The target is single-stranded DNA-binding protein from Aerococcus.

Target sequence: MNQVQLIGRIVRDVTLQTVGQDQKKIVRNAIAVNNYRHHDKNANFIPIIAWNQRAQLMADYLQKGDEVGIVGHLHSYHYENQQGQTVHALEVVISELTFLRKKQNQSLTFDDLVGNPDEKIAQ

Starting binder sequence: GPEAHRKRVFEKAKTITDVEDFEEWMIGNFLGFFNEYGEDSPATKEFLKEFNKFDPEMKAKIEAAAAQ

All structures and outcomes here are computed rather than measured, so real binding may differ.

## Variant 1: positions 12 and 39

Changing the binder's lysine 12 to glutamate and glutamate 39 to alanine leaves predicted binding essentially unchanged. Position 12, in the first helix, loses its salt bridge to target Glu80, while loop position 39 trades packing against target Thr15 for a glancing contact with Gln17. The starting sequence remains the working design.

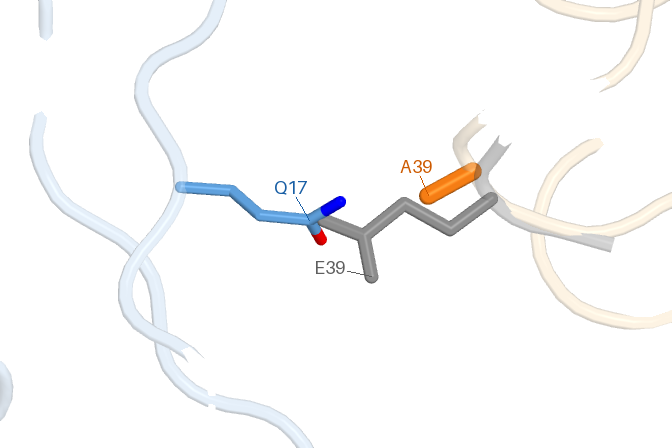
Glutamate 39 to alanine near target Gln17, with the old binder overlaid on the new pose (old side chain gray, new orange, target residues blue). Dashes in these pictures mark polar contacts in a single prediction; the text follows the consensus of the predictions, so the two can differ.

## Variant 2: position 25

Tryptophan 25 to tyrosine, in the second helix, is predicted to strengthen binding greatly. Tryptophan rests against target Glu80, whereas the smaller tyrosine only grazes it, and binder Phe51 loses contact with target Val19. These contacts do not explain the gain. Tyr25 enters the working design.

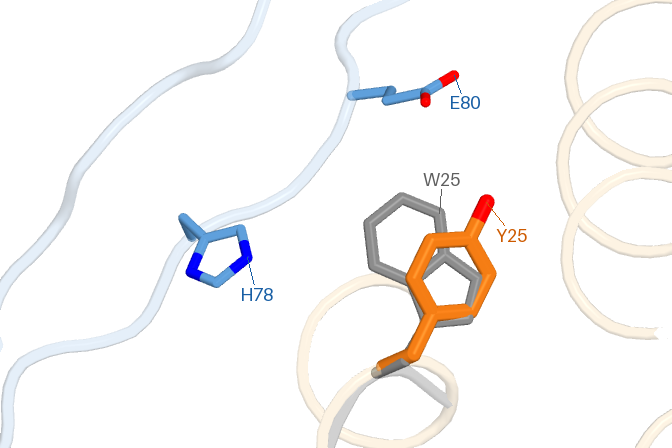
Tryptophan 25 to tyrosine, with target His78 and Glu80.

## Variant 3: positions 34 and 39

With phenylalanine 34 to glutamine and glutamate 39 to leucine, predicted affinity rises. In the second helix, a ring lying against target Arg28 gives way to an amide that hydrogen-bonds to both Arg28 and Gln17. In the loop, where glutamate made only marginal contact, leucine packs against target Arg28 and bonds to Gln17 through its backbone. Either the new hydrogen bonds or the packing could be responsible, and both edits are kept.

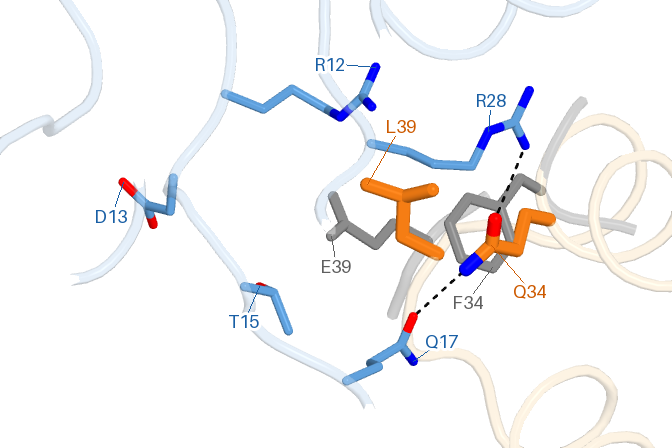
Phenylalanine 34 to glutamine and glutamate 39 to leucine, with target Arg12, Thr15, Gln17 and Arg28.

## Variant 4: position 35

Asparagine 35 to serine reduces predicted binding. From the second helix, asparagine hydrogen-bonds to target Arg28 and Tyr77. Serine keeps only the Arg28 bond, probably because it is too short to span both partners. Binder Leu39 and Phe51 also lose contacts, and the working design retains Asn35.

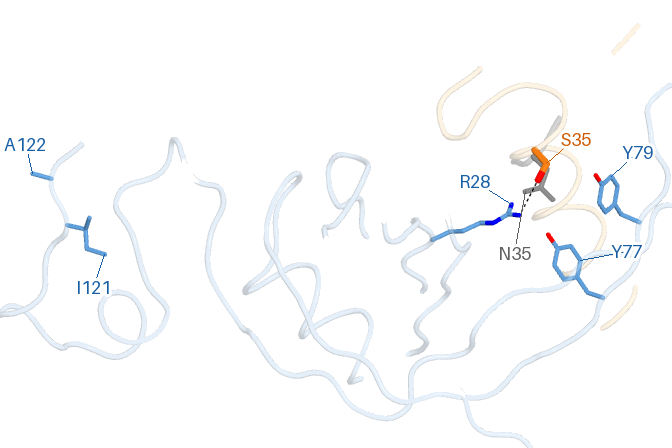
Asparagine 35 to serine, with target Arg28, Tyr77 and Tyr79.

## Variant 5: positions 36 and 39

Glutamate 36 to methionine and leucine 39 to glutamine together leave predicted affinity about level. Methionine, in the second helix, preserves the packing against target Tyr79 and Asn81 and adds Gln82. Glutamine replaces leucine's contacts with a hydrogen bond to the backbone of target Arg28. Both positions seem to allow some variety, but neither edit is adopted.

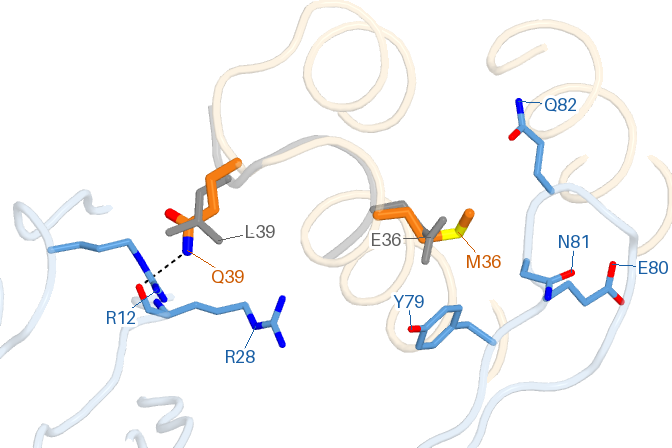
Glutamate 36 to methionine and leucine 39 to glutamine, with target Arg28, Tyr79, Asn81 and Gln82.

## Variant 6: positions 12 and 59

Pairing lysine 12 to arginine with lysine 59 to glutamine is predicted to weaken binding. Arginine maintains the salt bridge to target Glu80. In the third helix, position 59 loses its faint contact with target Gln21, and binder Asp55 releases target Gly20 and Gln21, although binder Phe54 gains a backbone bond to Gln21. The cost cannot be assigned to either edit, and both are dropped.

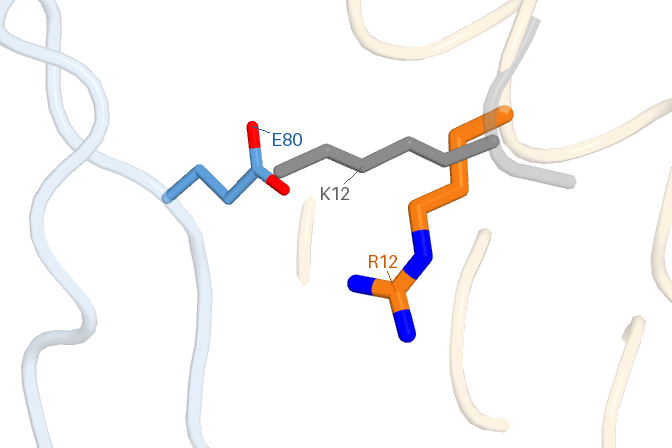
Lysine 12 to arginine, with target Glu80.

## Variant 7: positions 34 and 36

After glutamine 34 to isoleucine and glutamate 36 to lysine, predicted affinity falls sharply. The binder can no longer be placed reliably, so there are no new contacts to interpret. Isoleucine cannot form glutamine's hydrogen bonds to target Gln17 and Arg28, and lysine reverses the charge beside target Tyr79 and Asn81. Either might matter; neither is kept.

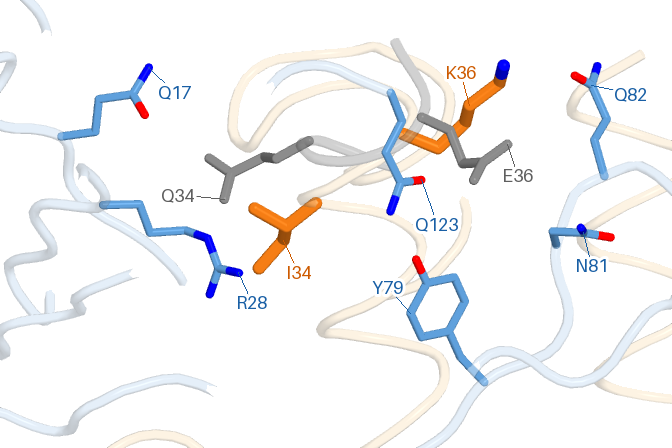
Glutamine 34 to isoleucine and glutamate 36 to lysine, with target Gln17, Arg28, Tyr79 and Asn81.

## Variant 8: positions 35 and 61

Asparagine 35 to glutamate, combined with lysine 61 to isoleucine, greatly reduces predicted binding. Glutamate forms a salt bridge with target Arg28 but, like serine, lacks the hydrogen bond to Tyr77, which suggests that linking the two matters more than matching arginine's charge. Position 61, in the third helix, has no stable target contact before or after, though it could act indirectly. Both edits are discarded.

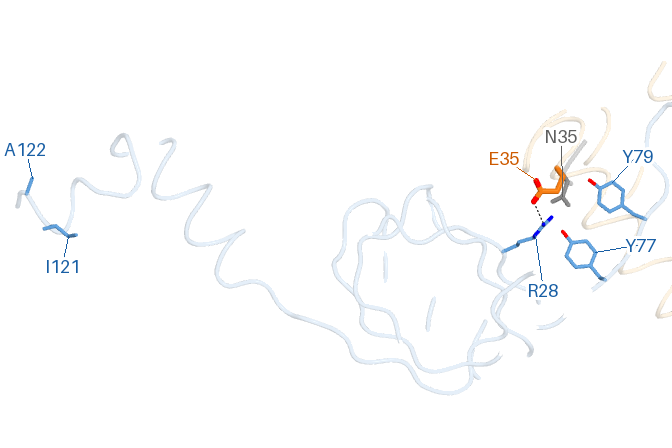
Asparagine 35 to glutamate, with target Arg28, Tyr77 and Tyr79.

## Variant 9: position 51

Phenylalanine 51 to leucine lowers predicted affinity. The ring, on the third helix, covers target Val19 and Gly20, while leucine reaches only Val19, and binder Ile27 loses that valine. Glycine leaves its backbone exposed, which plausibly suits a broad, flat partner. Phe51 stays.

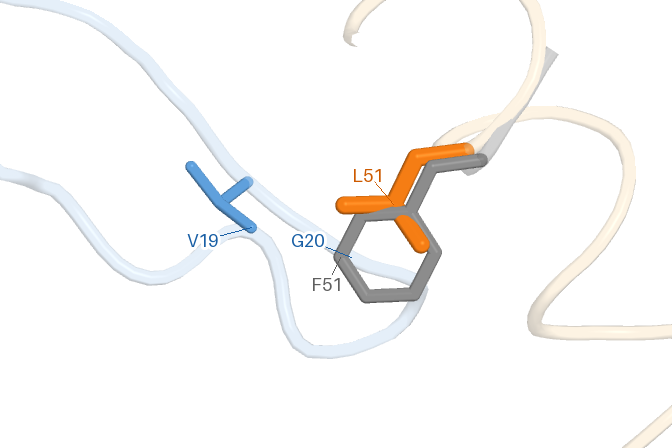
Phenylalanine 51 to leucine, with target Val19 and Gly20.

## Variant 10: position 44

Threonine 44 to alanine improves predicted binding. Neither residue makes lasting contact with the target, so the effect is probably indirect, perhaps because helix-favoring alanine steadies the third helix. Binder Leu48 gains packing against target Gln17, while binder Leu39 loses its bond there and binder Phe30 leaves target Val19. Ala44 joins the working design.

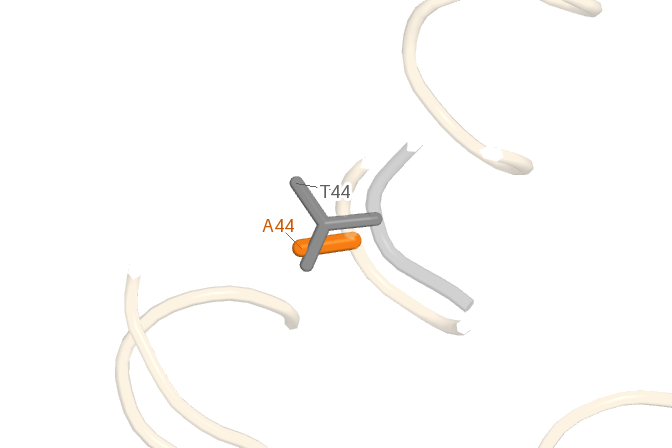
Threonine 44 to alanine, with no target residue near enough to draw.

## Variant 11: position 55

With aspartate 55 to phenylalanine, predicted binding is about the same. Aspartate, in the third helix, sits against target Gly20 and Gln21 and hydrogen-bonds to the latter's backbone, whereas phenylalanine finds no stable partner. Binder Ile27 and Leu31 lose packing too, but new contacts from binder Glu24 and Phe30 may compensate. The edit is not kept.

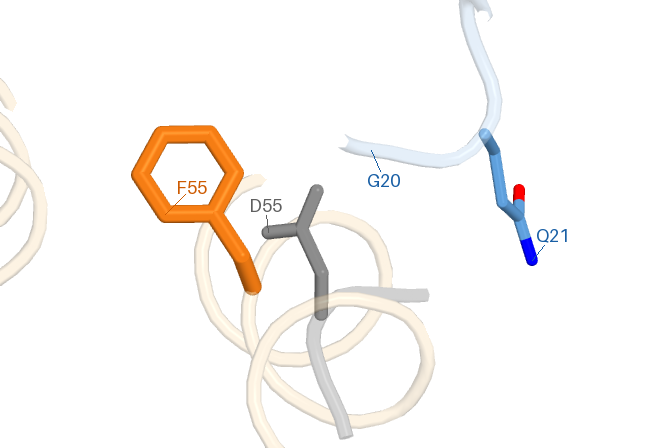
Aspartate 55 to phenylalanine, with target Gly20 and Gln21.

## Variant 12: position 37

Tyrosine 37 to phenylalanine makes little difference to predicted affinity. Without its hydroxyl, this second-helix ring settles against target Gln82, which it previously only brushed. Meanwhile, binder His5 and Arg8 lose hydrogen bonds to the target backbone around Asn81 and Gln82, possibly offsetting the gain. Tyr37 remains.

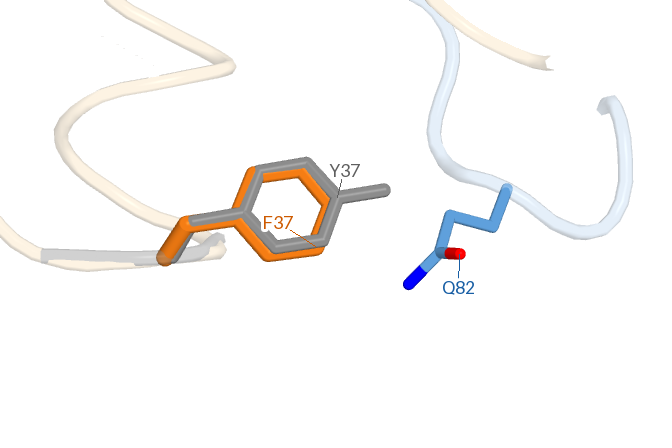
Tyrosine 37 to phenylalanine, with target Gln82.

## Variant 13: position 51

Phenylalanine 51 to methionine is predicted to weaken binding severely. The side chain no longer holds target Val19 or Gly20, and the binder shifts. Binder Ile27 leaves target Val19 and Trp51, and binder Leu31 loses its backbone bond to target Arg28. As with leucine, hydrophobicity alone appears insufficient, pointing to the ring's shape and rigidity. The working design keeps phenylalanine.

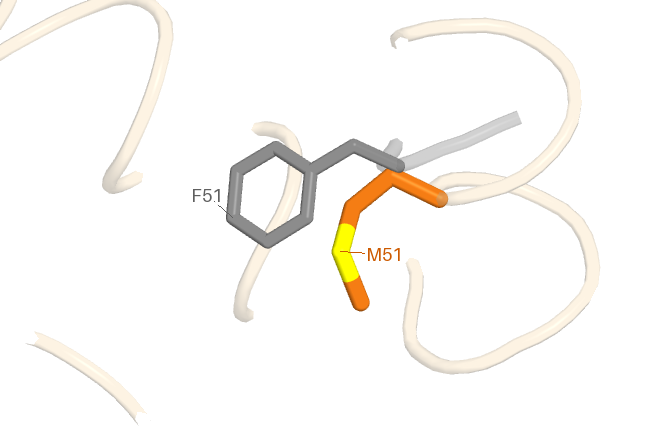
Phenylalanine 51 to methionine, with the old binder overlaid on the new pose and no target residue near enough to draw.

## Variant 14: position 48

On changing leucine 48 to phenylalanine, predicted affinity falls. This third-helix position moves from target Gln17 and Val19 to Thr18 and Val19. Binder Ile27 and Phe51 both lose that valine, although binder Phe30 gains it, so the larger ring may disturb packing shared among several side chains. Leu48 is retained.

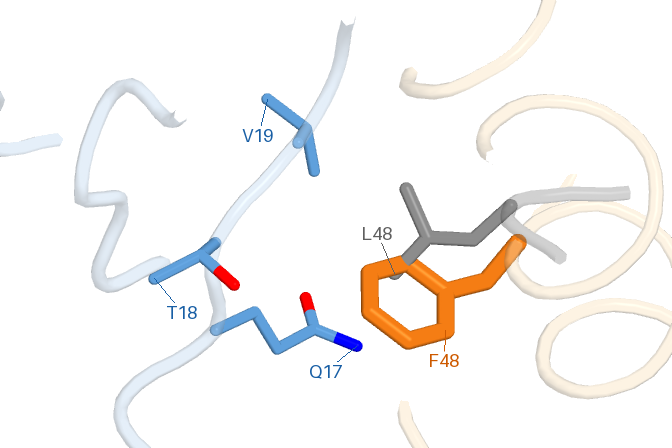
Leucine 48 to phenylalanine, with target Gln17, Thr18 and Val19.

## Variant 15: positions 34 and 55

Glutamine 34 to aspartate and aspartate 55 to histidine together reduce predicted binding. Position 34 exchanges its hydrogen bonds to target Gln17 and Arg28 for a salt bridge to Arg28 alone. Histidine loses target Gly20 and Gln21, and binder Ile27 and Leu31 lose packing. Similar losses were tolerated with phenylalanine at 55, which casts suspicion on position 34 without isolating it. Neither edit carries forward.

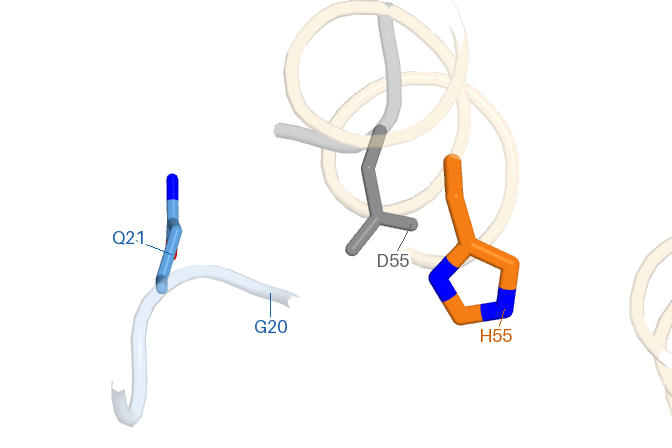
Aspartate 55 to histidine, with target Gly20 and Gln21.

## Variant 16: positions 31 and 36

With leucine 31 to phenylalanine and glutamate 36 to glutamine, predicted binding is effectively unchanged. The second-helix ring keeps leucine's contacts with target Arg28, Ile49 and Tyr77 and adds Ile26, Trp51 and Glu91, but binder Ile27 loses target Trp51. Glutamine gives up target Tyr79 and bonds to the backbone of Gln82. The wider contact brings no net benefit in this pairing, and both edits are set aside.

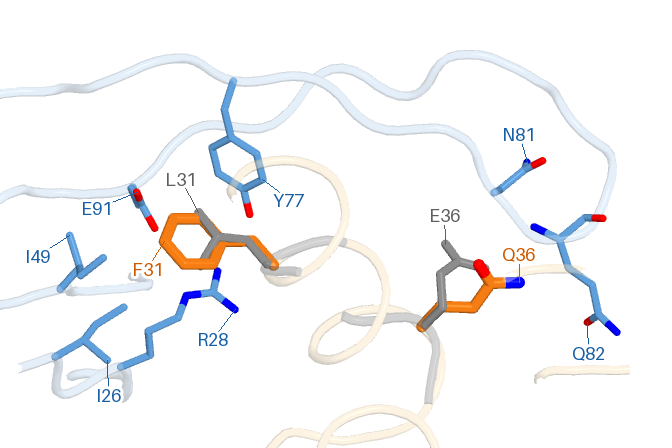
Leucine 31 to phenylalanine and glutamate 36 to glutamine, with target Ile26, Arg28, Ile49, Tyr77, Asn81 and Gln82.

## The final design

The best design carries tryptophan 25 to tyrosine, phenylalanine 34 to glutamine, glutamate 39 to leucine and threonine 44 to alanine. Its predicted binding is far stronger than at the start, and its interface is modelled with confidence.

Final binder sequence: GPEAHRKRVFEKAKTITDVEDFEEYMIGNFLGFQNEYGLDSPAAKEFLKEFNKFDPEMKAKIEAAAAQ

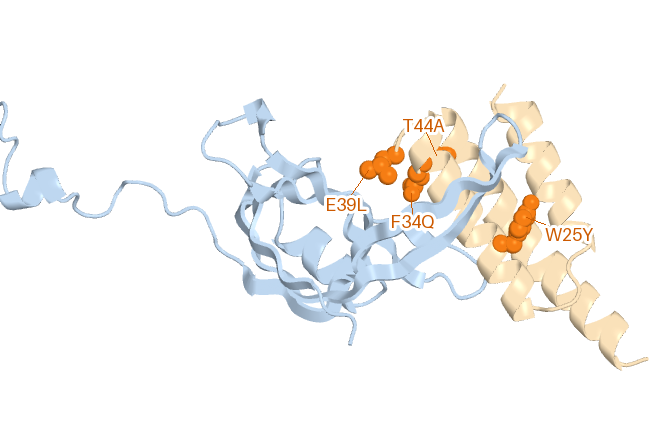
The final complex, with the target pale blue, the binder pale orange and the edited side chains as orange spheres.

The predictions favor neutral amides that link target Arg28 to a second partner: binder Gln34 to target Gln17, and binder Asn35 to target Tyr77. Binder Leu31 and Leu39 pack against the same arginine. Around target Val19, the favored arrangement is a flat ring at binder position 51 alongside aliphatic Ile27 and Leu48. The binder's polar His5, Arg8, Lys12, Asn29 and Glu36 engage target Tyr79 through Gln82, where some variation is tolerated. Binder Tyr25 and Ala44 are favored despite little or no direct contact.

The predictions argue against serine at binder position 35, leucine or methionine at 51, and phenylalanine at 48. Less certainly, since the evidence comes from paired edits, they also discourage acids at 34 or 35, isoleucine at 34 with lysine at 36, and arginine at 12 with glutamine at 59.